# Recognition of a TerB family protein by a nanobody

The target was a TerB family tellurite resistance protein from Bacteroidales, or possibly one domain of it. Its site combined helical surfaces with a short loop, mixing hydrophobic and acidic side chains.

Target sequence: MNVIFNKQEKYAIVSVLIKIMEADGIIDPHEVEFLDRVLVDLNISEQEMEIIQEYDFGQDTAIIRQLSVEKLKIAKQLFTNMAESDGYSDPRELEIINTLGAL

Starting nanobody: DVQLQESGGGLVQAGGSLRLSCAASGSSIDGPYVGWWRQAPGKEREFVARIIRSAFIKLADSVKGRFTISIDSAENTLALQMNRLKPEDTAVYYCFAVGSSEYWGQGTQVTVSS

This is the structural model for those sequences.
């Protein structure tokens, strides 16, 4: 990727991905595998994971809404990939994506 | 295939402590997603705690500050340390893991008396 996310942007993206993964209370192995790949790609450390756990949906929303057009496109693709990782999109997962912005 | 076996449940007085263990066989316990769920009589199963990739720890709000989740790689076990137990913590506690499939243990009873 040619786009560089800052720390708060990375944290909000990972926070949203975890919320999507856990939205229906069912954890799919493909979702967990996808999250692992994103953590590596964004170079998220174990200490940073503790910070990310403190992010609530309001903080996530505020950060995501301020992304540039290019960054927002990439973030939305990541959210969609998480929601579709098992080949099925749950309505609760899609609602999170829609709430973050039909932006 | 993965087999999960819980242990460490029992009867304890309010304010006391218990340590639950979940032993894995057929695979490593430090897989991508491991945790604990509980079910009280007449209620739906509810989330207690989980670890993603041995790093992302989340606890339910009702147990935050009282419970601690950890992995013991040497014993190949997932642990739940439960402190300052309350009667509302009474439930069957289930170990849960996600790997190539979903795996659940058989459960261990925790009873907290007032």
């Amino acid at each position: 990727m040619n786009v560089i996310f800052n720390k708060q942007e990375k944290y909000a993206i990972v926070s949203v991905l975890i919320k999507i993964m856990e939205a229906d209370g069912i954890i799919d192995p493909h979702e967990v595998e996808f999250l692992d790949r994103v953590l590596v790609d964004l170079n998220i450390s174990e200490q940073e994971m503790e910070i990310i756990q403190e992010y609530d949906f309001g903080q996530d929303t505020a950060i995501i809404r301020q992304l540039s057009v290019e960054k927002l496109k990439i973030a939305k693709q990541l959210f969609t990939n998480m929601a579709e990782s098992d080949g099925y999109s749950d309505p609760r997962e899609l609602e999170i994506i829609n709430t973050l912005g039909a932006l | 295939d993965v087999q999960l076996q819980e242990s460490g449940g029992g009867l304890v007085q309010a304010g006391g402590s218990l340590r639950l263990s979940c032993a894995a066989s057929g695979s490593s316990i430090d897989g991508p997603y491991v945790g604990w769920w509980r079910q009280a009589p007449g209620k739906e199963r509810e989330f207690v705690a989980r670890i993603i990739r041995s790093a992302f720890i989340k606890l339910a709000d009702s147990v935050k500050g009282r419970f601690t989740i950890s992995i013991d790689s040497a014993e190949n076990t997932l642990a739940l340390q439960m402190n300052r137990l309350k009667p509302e913590d009474t439930a069957v506690y289930y170990c849960f893991a996600v790997g190539s499939s979903e795996y659940w243990g058989q459960g261990t009873q925790v009873t907290v008396s007032s």

Every structure and binding effect described here was predicted by computation, not measured. Numbering runs sequentially along each chain and follows no antibody scheme. Substitutions were made in the binder's recognition loops (CDRs), and each round was compared with the reference, the best design up to then.

## 1. R50L+I52R

With R50L+I52R, the binder ended up binding worse in the prediction. The pair moved a positive charge along CDR2, but neither this variant nor the starting design could be placed reliably on the target, so contacts offered no explanation.

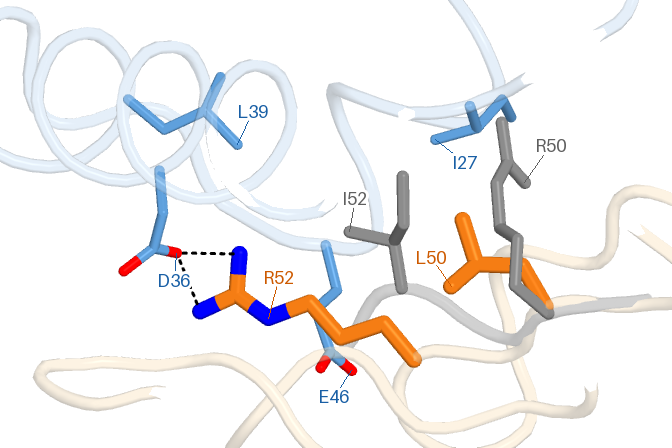
R50L+I52R near target I27, D36, L39 and E46, with the old binder laid onto the new pose, old side chains gray, new ones orange and target residues blue. Throughout, dashed lines are the polar contacts of just the one model drawn; only those that persist from model to model count as bonds in the text.

## 2. F56N+S100I

Upon F56N+S100I, the complex was predicted to form far more readily, and the pair became the reference. A credible binding mode emerged. In CDR2, N56 hydrogen-bonded to the backbone of target M49 and lay against target M49 and Q53, while I100 in CDR3 only grazed target P29. The contacts pointed toward N56, although the round did not separate the substitutions.

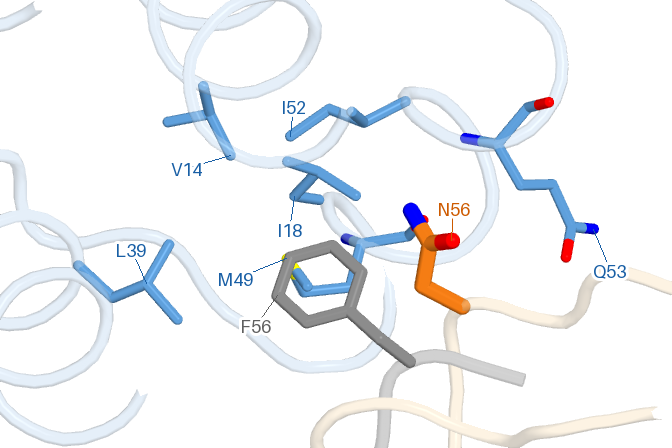
F56N beside target I18, M49, I52 and Q53.

## 3. D30N+Y33W

The computed effect of D30N+Y33W on binding was a reduction. In CDR1, position 30 had no lasting target contact in either form. Y33 had rested against target M21, E22 and I27 and hydrogen-bonded to E22; tryptophan kept only that bond and the I27 contact. Binder F96 also lost touch with target I27.

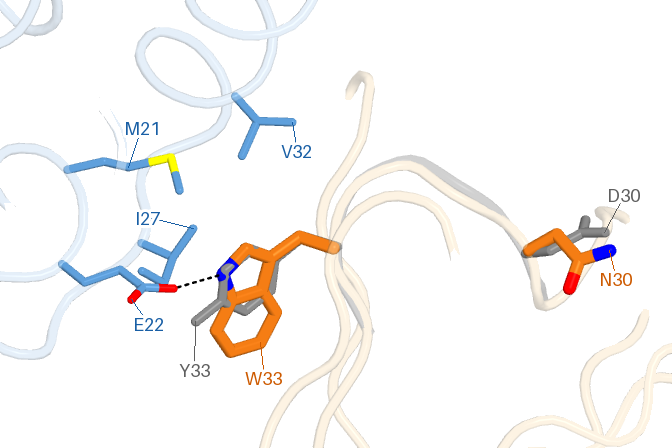
D30N+Y33W with target M21, E22, I27 and V32.

## 4. A55W+V98Y

The change A55W+V98Y left the binder's modelled hold far looser. In CDR2, W55 extended alanine's contact with target E46 to S45 and M49. In CDR3, Y98 kept valine's contacts with target P29 and V32 but lost I27.

Elsewhere, binder W37 reached target I27 and binder E44 paired with target R92, while binder I52, R53 and N56 parted from target I18, M49 and Q53, respectively. The added bulk may have shifted the whole binder.

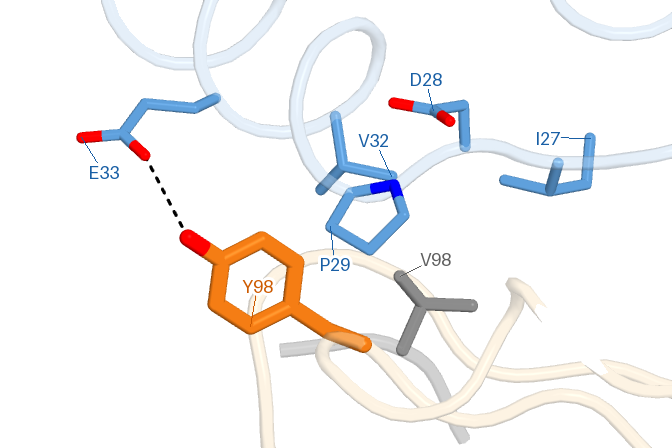
V98Y beside target I27, P29 and V32.

## 5. I52V+R53L

The predicted effect of I52V+R53L was much weaker binding. In CDR2, binder I52 had leaned on target I18 and M49, while R53 formed a salt bridge with target D36 and lay along L39 and M49. With one side chain shortened and the other's charge removed, no dependable binding mode remained. Either change could have been responsible.

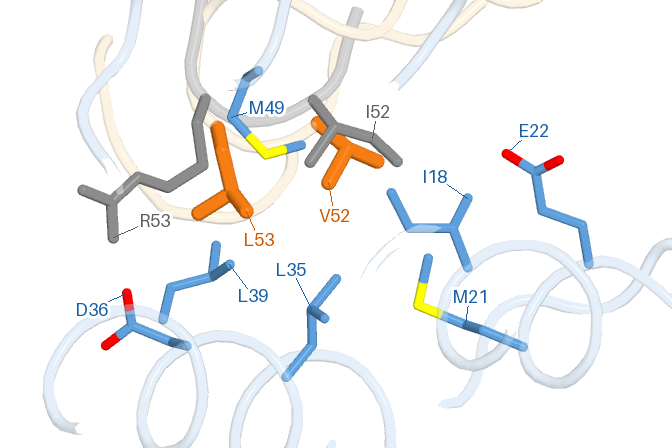
I52V+R53L near target I18, D36, L39 and M49.

## 6. N56F+E102Q

In the model, N56F+E102Q seemed to hurt binding. F56 met target I18, M49 and I52 but gave up the hydrogen bond to the M49 backbone. Binder I52 lost target I18 and M49, and binder R53 lost L39. In CDR3, Q102 gained a hydrogen bond to the backbone of target I27, yet the pair was a net loss.

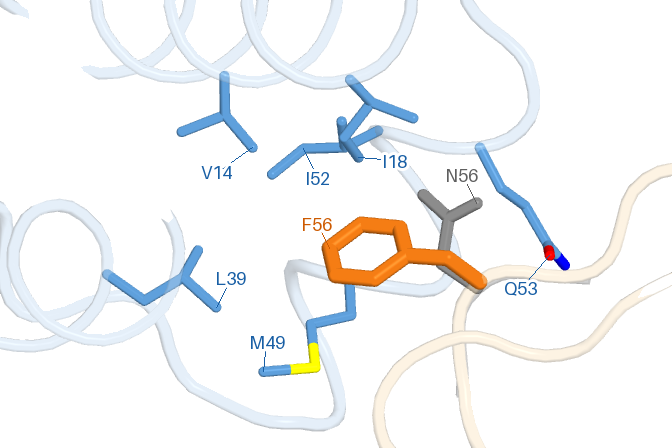
N56F beside target I18, M49, I52 and Q53.

## 7. E102Q

With E102Q alone, the binder ended up with better predicted binding, and this design became the reference. Glutamate had only skimmed target I27 and P29, whereas glutamine hydrogen-bonded to the I27 backbone. An amide can donate such a bond, unlike a carboxylate, and removing charge near target D28 may also have helped. The result implicated N56F in the previous round's loss.

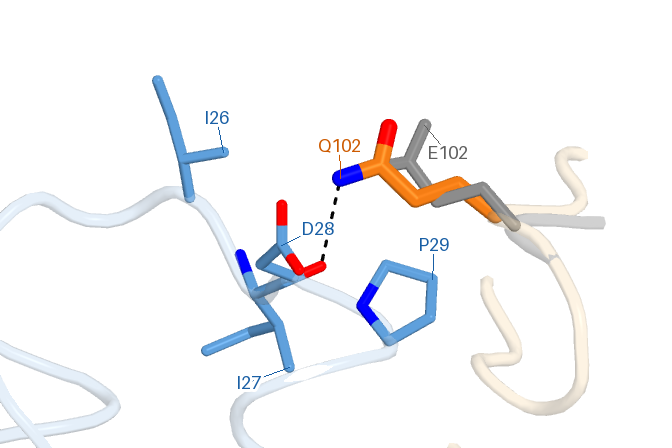
E102Q beside target I26, I27, D28 and P29.

## 8. G99S

Upon G99S, the modelled complex formed about as readily. Both glycine and serine merely brushed target P29 from CDR3, so the added hydroxyl apparently had little to engage. The reference stayed unchanged.

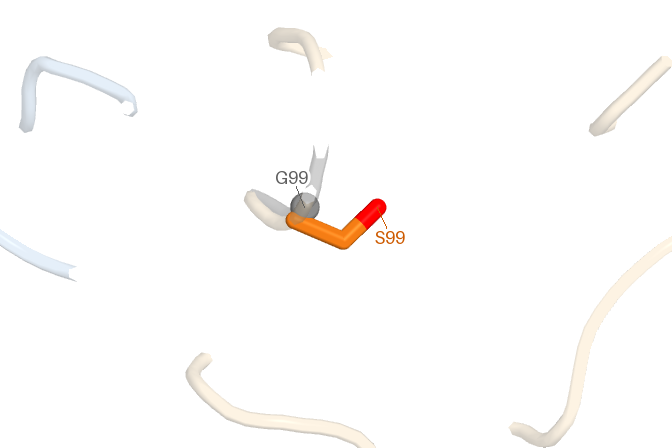
G99S, with no target residue close enough to be drawn.

## 9. Y33W

The predicted effect of Y33W by itself was reduced binding. Tryptophan again kept the hydrogen bond to target E22 and the contact with I27, but lost tyrosine's close fit against M21 and E22. The larger ring presumably matched this surface less well, even with the polar interaction intact.

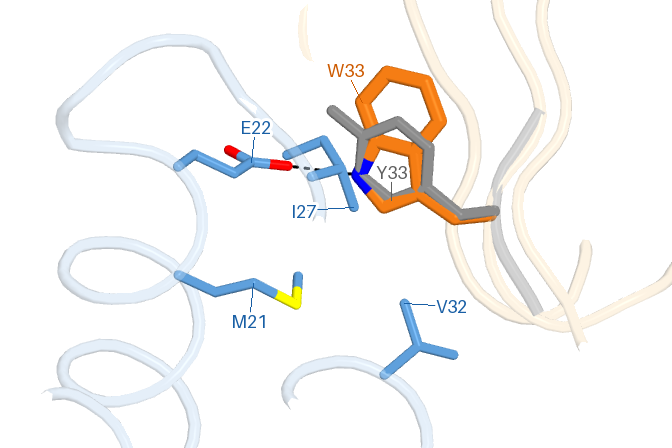
Y33W beside target M21, E22, I27 and V32.

## 10. N56Y

The change N56Y made the computed hold far looser. Tyrosine covered target I18, M49, I52 and Q53 but lacked the bond to the M49 backbone. Target E22 also lost its salt bridge with binder K58 and its packing with binder Y33. As with phenylalanine, broader contact did not appear to replace a well-placed hydrogen bond.

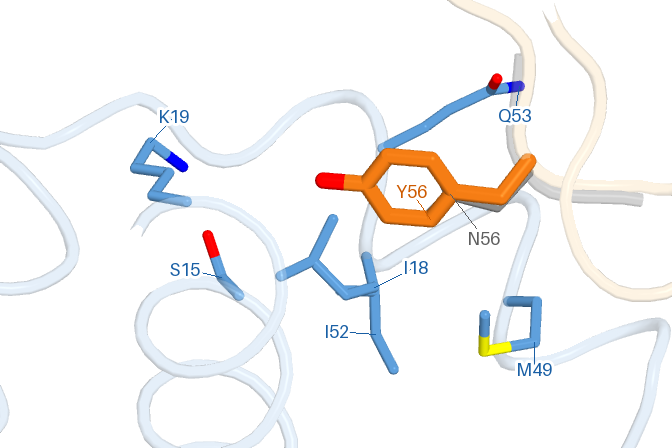
N56Y beside target I18, M49, I52 and Q53.

## 11. N56T

N56T was expected to make binding much weaker. Threonine touched only target M49, without bonding to its backbone. Binder R50 gained a hydrogen bond to target Q53 and binder Q102 settled against I27, but binder I52 left target I18 and the K58 salt bridge broke. Since a small polar residue also fell short, asparagine's particular reach and amide geometry probably mattered.

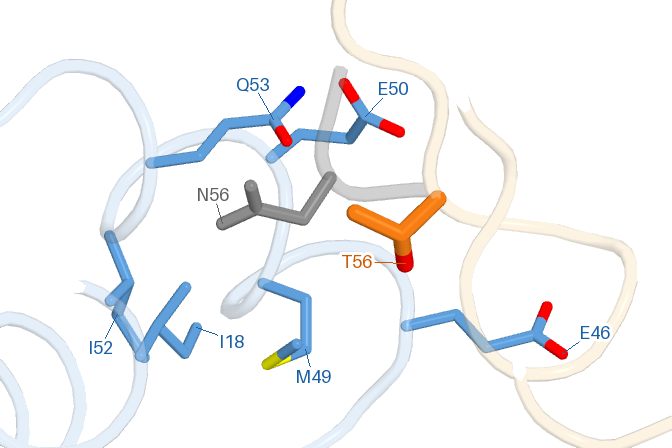
N56T beside target I18, M49 and Q53.

## 12. D30N+G99S

D30N+G99S seemed neutral for predicted binding and was not carried forward. Position 30 still had no steady partner, and position 99 remained at the fringe of target P29. Neither substitution appeared to reach the working part of the interface.

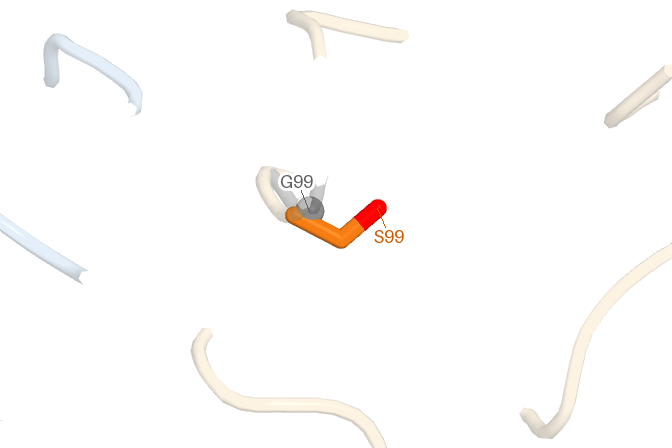
G99S, with no target residue near enough to show.

## 13. V98R

With V98R, the binder ended up far worse in computed binding. Valine had nestled among target I27, P29 and V32; with arginine, the binder could no longer be positioned with confidence. A long, charged side chain probably suited this nonpolar patch poorly, despite the acidic residues nearby.

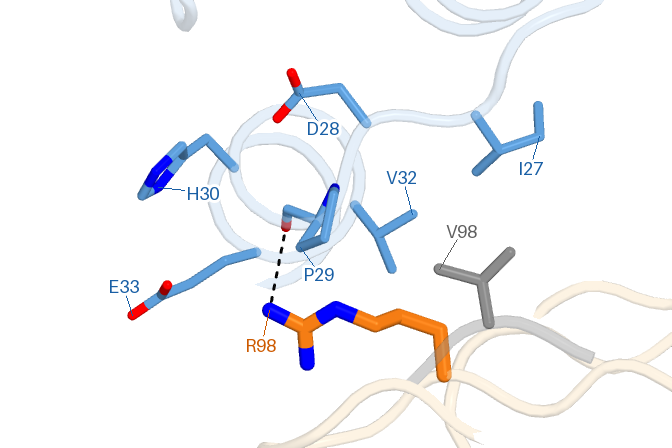
V98R near target I27, D28, P29, V32 and E33.

## 14. Y33W+G99S

Upon Y33W+G99S, the complex was predicted to form less readily. W33 once more lost the fit against target M21 and E22, while S99 stayed marginal to P29. Given their separate results, tryptophan was the probable cause.

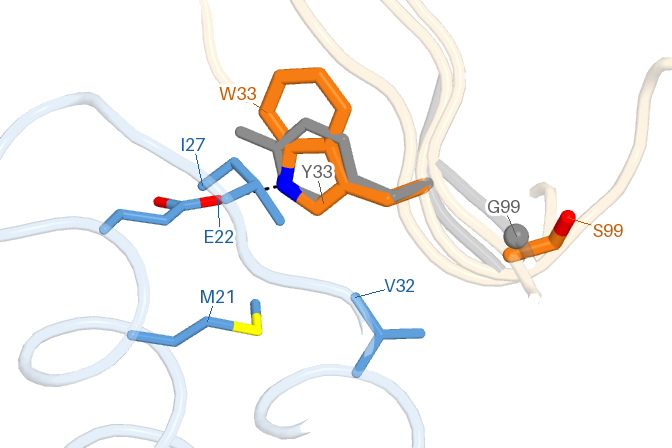
Y33W+G99S with target M21, E22, I27 and V32.

## 15. Q102I

The modelled effect of Q102I was a reduction in binding. Isoleucine rested on target P29, but its side chain could not replace glutamine's hydrogen bond to the I27 backbone. Together with the glutamate result, this suggested a preference for a neutral hydrogen-bond donor.

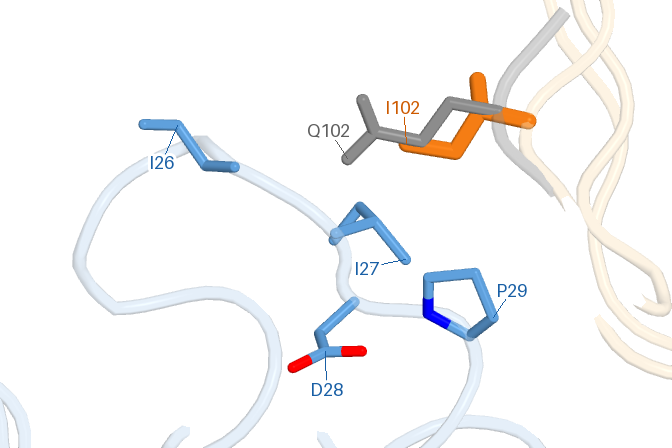
Q102I beside target I26, I27, D28 and P29.

## 16. G99R

The change G99R left the predicted hold neither tighter nor looser, and it was not kept. Even arginine only grazed target P29, suggesting room to spare. Binder Y33 lost its packing against target E22 without evident cost, hinting that the M21 contact was the more important loss with Y33W.

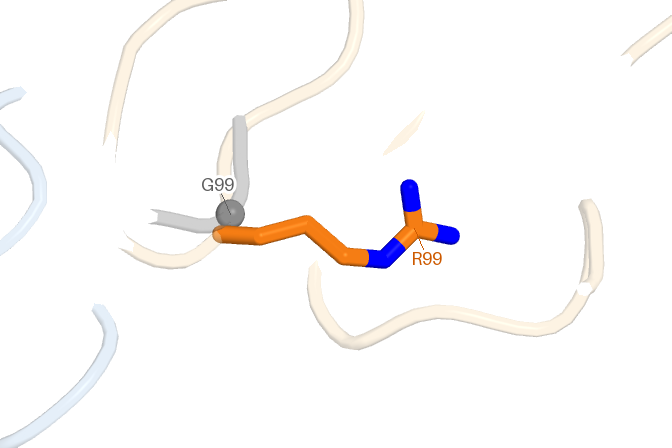
G99R, with no target residue within drawing distance.

## 17. S101A

S101A was expected to make binding neither stronger nor weaker. Serine and alanine both made only glancing contact with target P29 from CDR3, so the hydroxyl seemed dispensable. The reference kept serine.

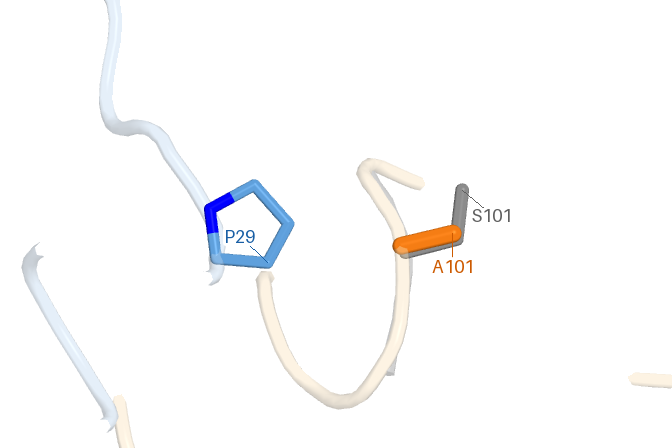
S101A near target P29.

## 18. G31F

In the prediction, G31F seemed to help binding, and it entered the reference. Neither glycine nor phenylalanine held a steady contact with the target, so contacts did not explain the gain. Replacing glycine might have stiffened CDR1, but this remained conjecture.

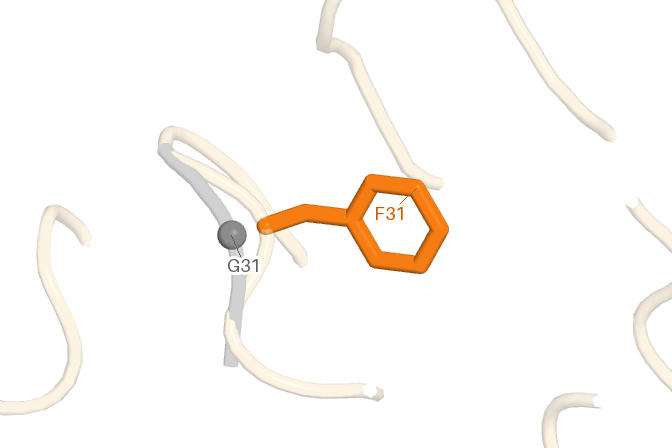
G31F, with no target residue close enough to appear.

## The resulting design

The best design carried G31F+F56N+S100I+E102Q. It was predicted to bind far better than the starting nanobody, with moderate confidence in its interface.

Final sequence: DVQLQESGGGLVQAGGSLRLSCAASGSSIDFPYVGWWRQAPGKEREFVARIIRSANIKLADSVKGRFTISIDSAENTLALQMNRLKPEDTAVYYCFAVGISQYWGQGTQVTVSS

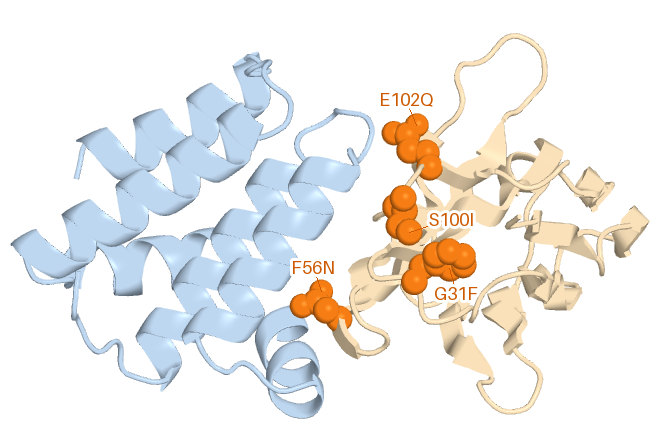
The whole complex, with the target pale blue, the binder pale orange and side chains differing from the start as orange spheres.

## What the predictions favored

The predictions favored neutral amides able to reach the target's backbone: binder N56 at M49 and binder Q102 at I27. They also favored closely fitted packing, with binder Y33 on target M21, E22 and I27, binder V98 on target I27, P29 and V32, and binder F96 on target I27.

In CDR2, binder I52 covered target I18 and M49, and R53 lay on target L39, although its earlier salt bridge to D36 was not among the final contacts. These two were only ever changed in paired substitutions. Positive charges at binder R50 and K58 complemented target E22, and the backbone of binder I57 hydrogen-bonded to target Q53.

Binder positions 30, 99 and 101 tolerated the changes tried, and phenylalanine was preferred to glycine at 31 for reasons unknown. The predictions argued against aromatic residues or threonine at 56, tryptophan at 33, arginine at 98, glutamate or isoleucine at 102, and enlarging 55 and 98 together.